The target was pyridoxamine 5'-phosphate oxidase from Actinomycetes, represented by this sequence: MRAGGELMVSGSESAGDFVDENRRRLSREESVALLSRPLVGVFSSLSEAGWIHSVPVHFLYVDDEIRVLVGADAVKTRNVARTGQATLCVEVTEGPVRSFVSVSGSVAVRRPPLMEDLVALDQRYSRTDFASGWDDAAFAAAAMLSLRPQRWIA

The starting design was a 69-residue minibinder: SEALDAIVDFLLYFIKNPGEDHRAPFRRVLALMTEDQQEIARAWMKRADAKPEKVTENDVLFIKLYLSD

In silico complex, binder last:
């Protein structure tokens, strides 16, 4: 048995010589439950130069979609507009146990974002009525990225 | 970025000093932003002016994430 002394280290298939015994693999149901928690996710997209662009985001998981509120001209928005794809990875550490889910899929850019999604984000992340300050100009400056899951790693 | 650092510093000061006149410092922060960023910052400031006691570090985190490129 590996000495998983302090830190979570887990493996998936084959690699052979490295396994994080503190990492717990999530079922699809558990993965969906993780996405329903108010966690920060890392949103990854392919930049025009070919690098992976990764930034932290708040997100919603609703109607089997991941939704991310973004600036209309943000790098991640432009990347997704060009490629139609992105990945969201969410991890959590609870005591010695570490879990993650990585979800990849097609992404649509929706403009303007819906007020109900802004309200839902306020509620999910305990943000006090941030949505109510938005006017037409703020909505015009924003977009919602809607990722439809196609590939799950957990 | 310079704009992101400036708005975060402004927000943290606002939270600790909600009774002060923040108009001039806010204008200086806006000067570092694109027009689209300015619209989001103004929308936030409108809410903050109306209910300054409701502004918290969760707002700072949101703004930081939203303005991240």
């Amino acid at each position: 048995m590996r000495a998983g002394g302090e830190l979570m280290v887990s493996g998936s298939e084959s690699a052979g010589d490295f396994v994080d015994e503190n990492r717990r693999r999530l079922s699809r149901e558990e993965s969906v439950a993780l996405l329903s928690r108010p966690l920060v996710g890392v949103f990854s997209s392919l930049s025009e130069a070919g690098w992976i662009h990764s930034v932290p985001v708040h997100f919603l998981y609703v109607d089997d979609e991941i939704r991310v509120l973004v600036g209309a001209d943000a790098v991640k928005t432009r990347n997704v507009a060009r490629t139609g794809q992105a990945t969201l990875c969410v991890e959590v550490t609870e005591g010695p146990v570490r879990s993650f889910v990585s979800v990849s899929g097609s992404v649509a850019v929706r403009r303007p974002p819906l007020m109900e999604d802004l309200v839902a984000l306020d509620q999910r992340y305990s943000r006090t009525d941030f949505a109510s300050g938005w006017d037409d100009a703020a909505f015009a400056a924003a977009a919602m990225l809607s990722l439809r899951p196609q590939r799950w790693i957990a | 970025s310079e704009a992101l650092d400036a708005i975060v510093d402004f927000l943290l000061y606002f939270i600790k000093n909600p009774g002060e006149d923040h108009r001039a410092p806010f204008r200086r922060v806006l000067a570092l932003m694109t027009e689209d960023q300015q619209e989001i910052a103004r929308a936030w400031m409108k809410r903050a002016d109306a209910k300054p006691e409701k502004v918290t570090e969760n707002d700072v985190l949101f703004i930081k994430l939203y303005l991240s490129d």

The starting design met the target mainly through its third and fourth helices. Helix 3 lay against target residues F130, W134, A137, A138 and A141, while helix 4 reached target P56, H58, L69, V70 and the loop from S126 to F130. The binder's last two residues formed backbone hydrogen bonds at target V75 and K76. All structures and effects on binding were computed predictions, best read as plausible estimates rather than measurements.

The first trial, F62G, improved predicted affinity for the target. In binder helix 4, the phenylalanine had rested against target R127 and F130, whereas glycine only grazed H58 and R127. Binder D59 gained hydrogen bonds to the backbone and side chain of target T128, and binder L65 reached target V57. Removing the ring may have let the helix settle into a better fit. G62 was carried forward.

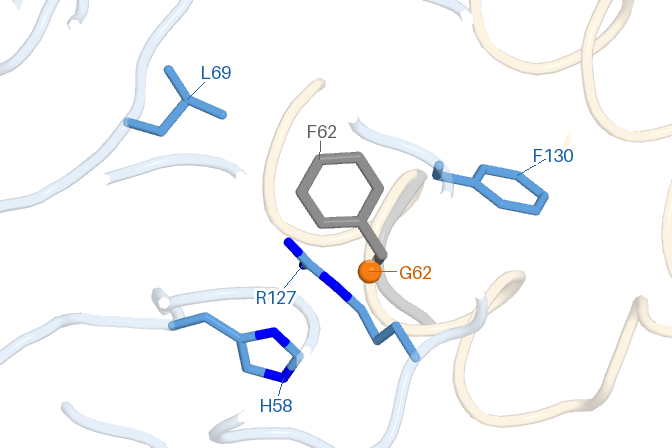
F62G near target H58, L69, R127 and F130, with the old side chain in gray, the new residue in orange and target residues in blue. The close-ups each come from a single predicted structure, whose polar contacts are dashed; the description keeps to bonds found in a majority of the models.

With E39F and Y66L together, the modelled interface was far better than that of the best design so far. In helix 3, F39 kept the contact with target A137, added A141 and removed a negative charge near target D135. In helix 4, L66 retained the tyrosine's packing against target L69, V70 and W134, but gave up its contact with G71 and its hydrogen bond to the V70 backbone. Less repulsion and a better nonpolar fit were both plausible causes, and the trial could not separate them. Both substitutions were kept.

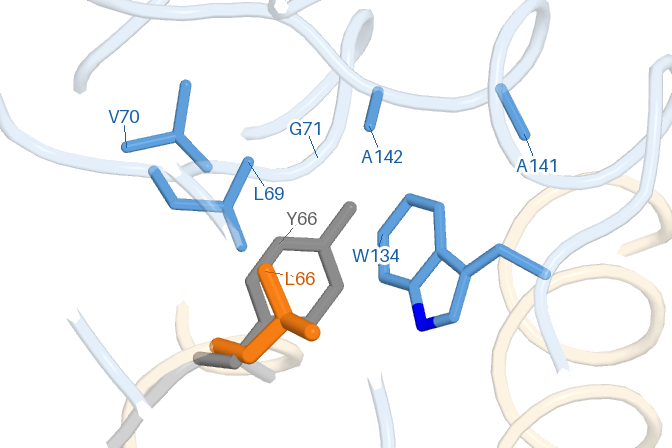
Y66L among target L69, V70, G71, W134, A141 and A142.

A43L, in helix 3, caused a large loss in predicted complex formation and was discarded. Alanine had sat against target W134. Leucine touched both W134 and G133, but binder I40 lost its own contact with W134, suggesting that the larger side chain crowded the helix away from the tryptophan.

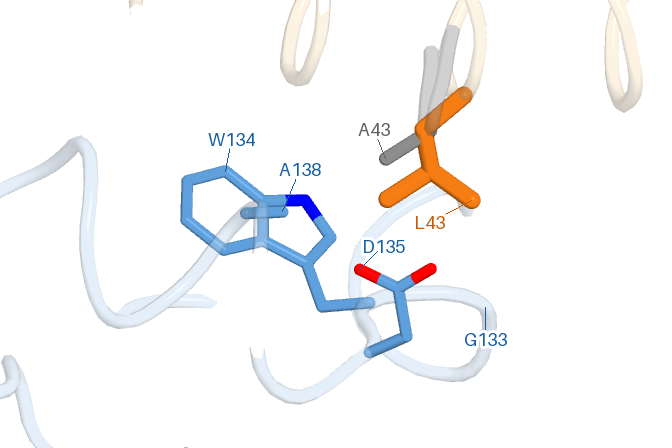
A43L beside target G133, W134, D135 and A138.

After Q38R, the complex was expected to form about as readily as before. Neither glutamine nor arginine at this helix 3 position made a persistent contact with the target, so the added charge presumably had no partner. Q38 was retained.

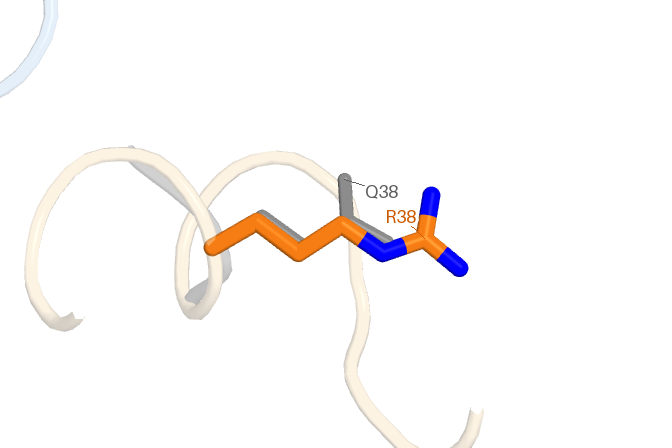
Q38R on the binder, with no target residue near enough to be drawn.

W44F left predicted affinity essentially unchanged and was not adopted. Both rings packed from helix 3 against target F130. Binder K54 and I63 gained contacts with target T128 and F130, respectively, while binder R47 lost its hydrogen bond to the target D129 backbone and its contact with F130. Binder D59 also parted from target R127. The smaller aromatic ring appeared sufficient, with the surrounding changes roughly cancelling.

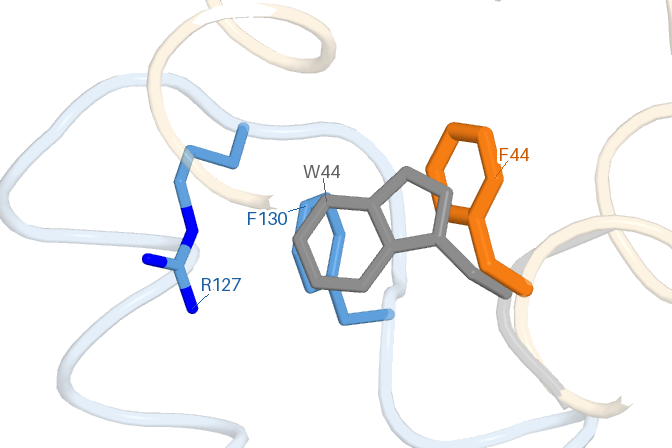
W44F next to target R127 and F130.

Pairing L66W with D69S gave a far worse predicted interface, and neither was kept. Binder L66 had nestled against target L69, V70 and W134, and the terminal binder residue D69 had hydrogen-bonded to the backbone of target V75 and K76. The variant could not be placed reliably on the target. Tryptophan may have fitted poorly where tyrosine and leucine had been accommodated, but the terminal substitution could also have been responsible.

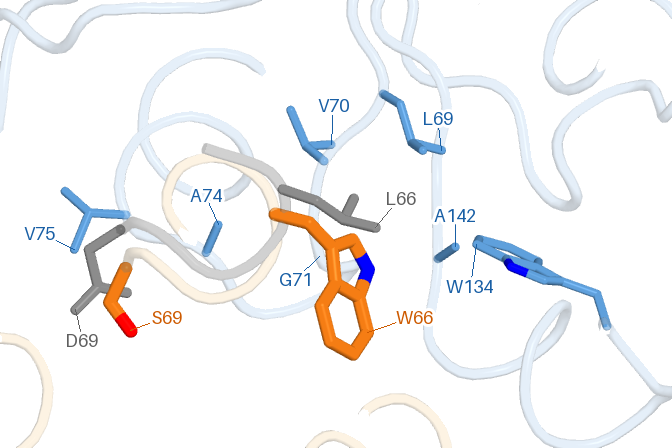
L66W and D69S with target L69, V70, G71, A74, V75, W134 and A142.

For A43Q with D59E, the computed consequence was a large loss in complex formation. Q43 still touched target W134 and added contacts with D135 and A138, including hydrogen bonds to D135. In helix 4, E59 kept the bond to the target T128 backbone but lost the one to its side chain, along with the contact with F130. The new hydrogen bonds did not rescue the pair, which was dropped. Crowding at position 43 would agree with A43L, although it was not isolated here.

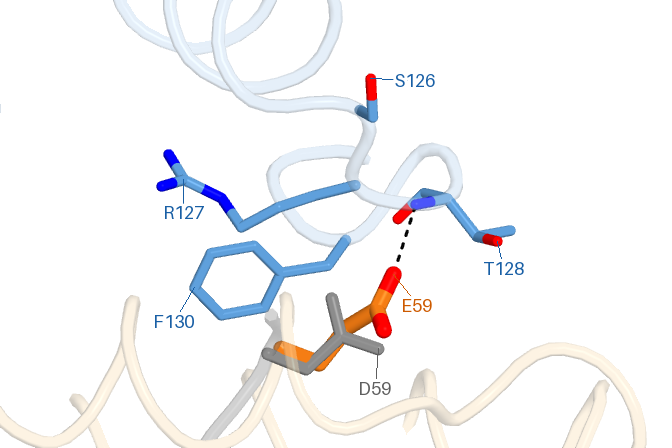
D59E alongside target S126, R127, T128 and F130.

With L66A alone, the complex was predicted to form far less readily. Leucine had bridged target L69, V70 and W134, and with alanine no dependable binding arrangement emerged. A methyl group was probably too small to fill this hydrophobic patch. L66 stayed.

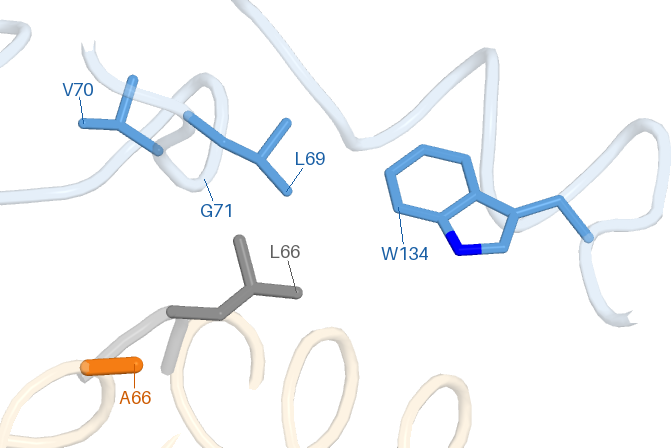
L66A facing target L69, V70, G71 and W134.

K54D and D69F together sharply weakened predicted affinity and were set aside. Binder K54, in the loop before helix 4, had made a backbone hydrogen bond to target T128, while binder D69 had held the backbone of target V75 and K76. The variant's placement was too uncertain to assign new contacts. A bulky ring may have disturbed the polar contacts at the terminus, though the charge reversal at position 54 could have contributed.

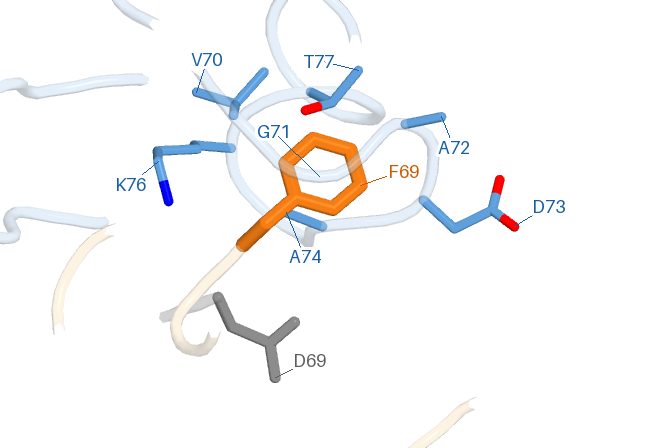
D69F, overlaid on the earlier design's pose, with target V70, G71, A72, D73, A74, K76 and T77.

The modelled interface for L66V was about equal to that of the best design so far. Valine touched target L69 but no longer V70 or W134, and binder W44 gained a contact with target R127. Set against L66A, this suggested that a branched nonpolar side chain supplied enough bulk even with a shorter reach. The design kept leucine.

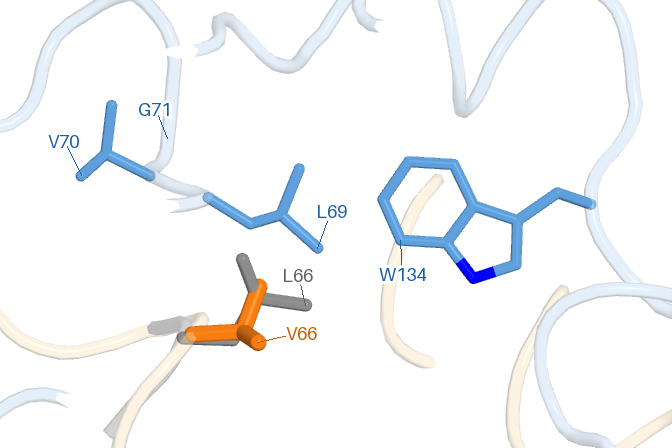
L66V near target L69, V70, G71 and W134.

K54E made no appreciable difference to predicted complex formation and was not carried forward. The hydrogen bond to target T128 survived, as suited a bond made by the binder's backbone, and binder R47 also came to touch T128. Tolerance of a negative charge here pointed toward D69F as the likelier cause of the loss with K54D and D69F, although aspartate was never tested alone.

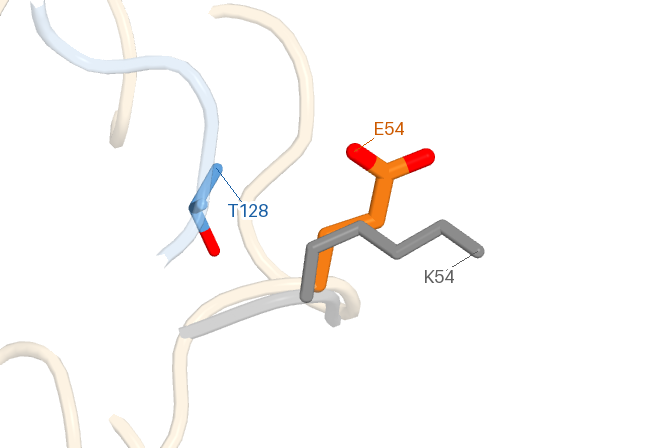
K54E beside target T128.

When the binder carried R47L and D59P, the complex was expected to form far less readily, and both were rejected. From helix 3, R47 had lain against target D129 and F130 and bonded to the D129 backbone. Binder D59 had contacted target R127, T128 and F130, with hydrogen bonds to T128. No trustworthy pose was obtained for the variant. Besides removing these polar groups, the pair put a proline into helix 4, which may have distorted it.

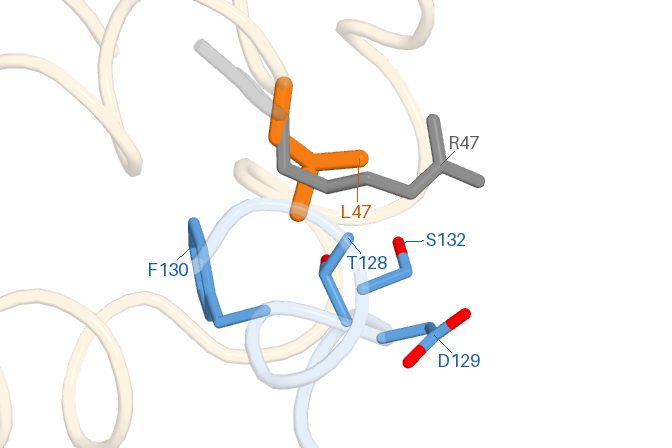
R47L, superimposed on the earlier design's pose, with target T128, D129, F130 and S132.

D59W with S68Y greatly reduced predicted affinity, so neither was retained. W59 still touched target R127 and F130 and bonded to the T128 backbone, but lost the bond to the threonine side chain. Near the binder's terminus, Y68 kept the backbone bond to target K76 and added packing against V55 and P56. Binder R47 lost contact with target F130, and binder K54 its bond to target T128. One or both large rings may have displaced their neighbours.

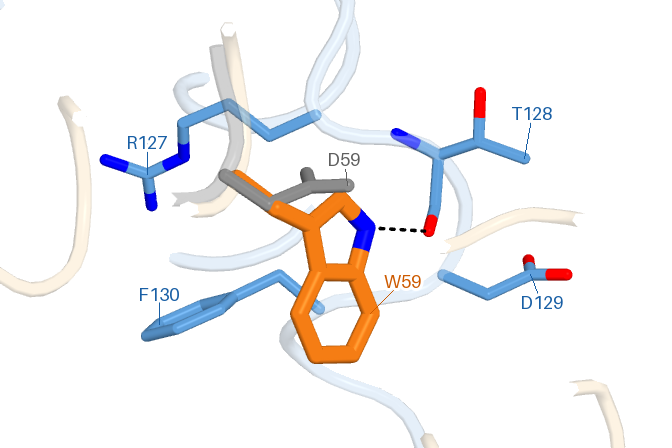
D59W against target R127, T128, D129 and F130.

R47M combined with D59I produced a far worse computed interface and was discarded. Both original side chains had engaged the target's R127 to F130 loop, and the variant had no well-defined position on the target. Isoleucine could not reproduce the aspartate's side-chain hydrogen bonds, but this trial alone did not show which substitution was at fault.

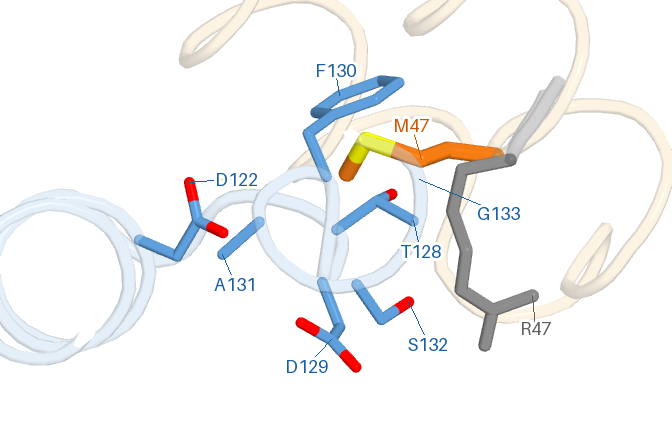
R47M, laid onto the earlier design's pose, with target D122 and T128 to G133.

F39H together with R47M brought a gain in predicted complex formation, and both were kept. H39 touched target A137 but no longer A141. M47 gave up the hydrogen bond to the target D129 backbone, stayed against D129 and F130, and extended to S132 and G133. Binder D59 exchanged its bonds to target T128 for one to S126 and lost contact with R127. The flexible, nonpolar methionine may have fitted this loop better, though neither substitution was tested alone. Its acceptance here implicated D59I in the preceding loss.

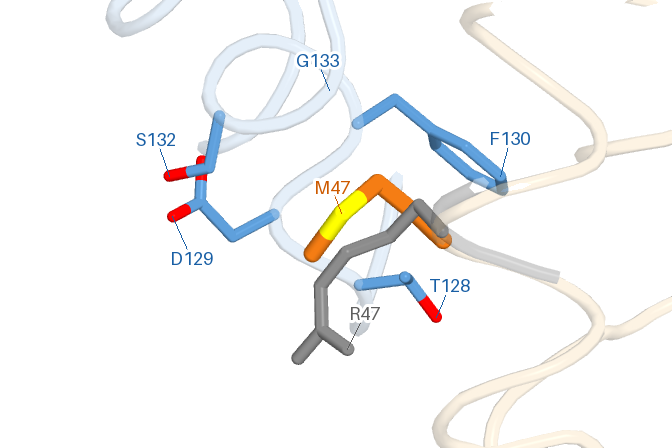
R47M alongside target T128, D129, F130, S132 and G133.

With I40E and K54M, the complex was predicted to form far less readily, and the pair was dropped. In helix 3, I40 had packed against target W134 and A141, while binder K54 had bonded to target T128 through its backbone. The variant could not be positioned with confidence. Since position 54 had tolerated glutamate, the likelier cause was the charge that I40E brought to a hydrophobic surface.

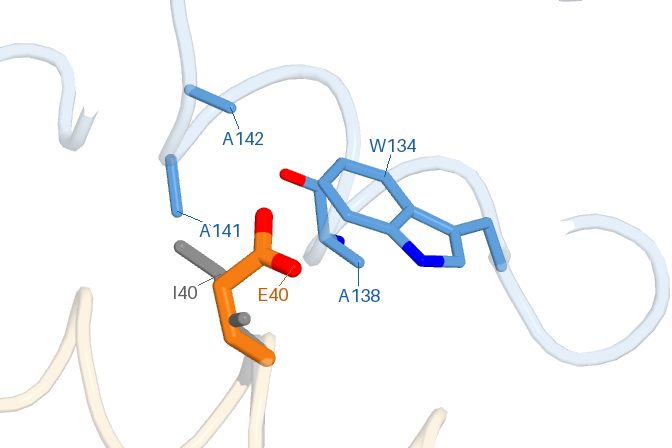
I40E, overlaid on the earlier design's pose, with target W134, A138, A141 and A142.

The best design overall differed from the start by E39H, R47M, F62G and Y66L. Its interface was confidently modelled, and its predicted binding was far better than that of the starting design.

Its sequence was: SEALDAIVDFLLYFIKNPGEDHRAPFRRVLALMTEDQQHIARAWMKMADAKPEKVTENDVLGIKLLLSD

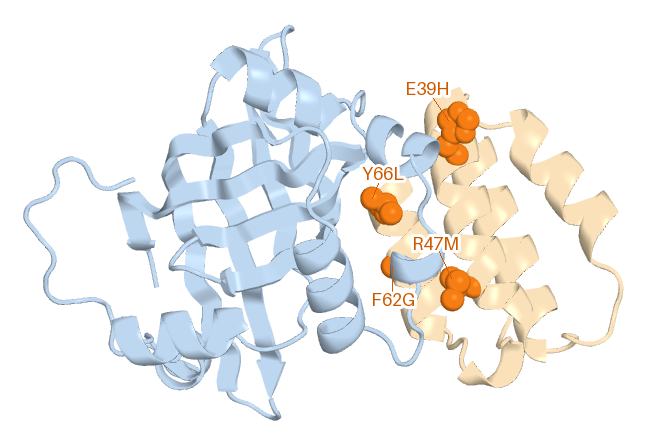
The whole final complex, with the target in pale blue, the binder in pale orange and the side chains that differ from the start as orange spheres.

Against this target, the predictions favored close nonpolar packing around target L69, V70, F130 and W134. On the binder, this meant leucine or valine at position 66, isoleucine at 40, a small alanine at 43 and an aromatic ring at 44, with glycine preferred to phenylalanine at 62. In combinations, they favored histidine or phenylalanine at 39, near target D135, and methionine at 47. The best design also kept binder D59 and D69, which hydrogen-bonded to target S126 and to the V75 and K76 backbone, respectively. Every variant replacing either aspartate fared far worse, though always with a second substitution. Binder positions 38 and 54 tolerated a change of charge. The predictions argued against larger side chains at 43 and alanine at 66 and, less certainly, against tryptophan at 66 and a negative charge at 39 or 40.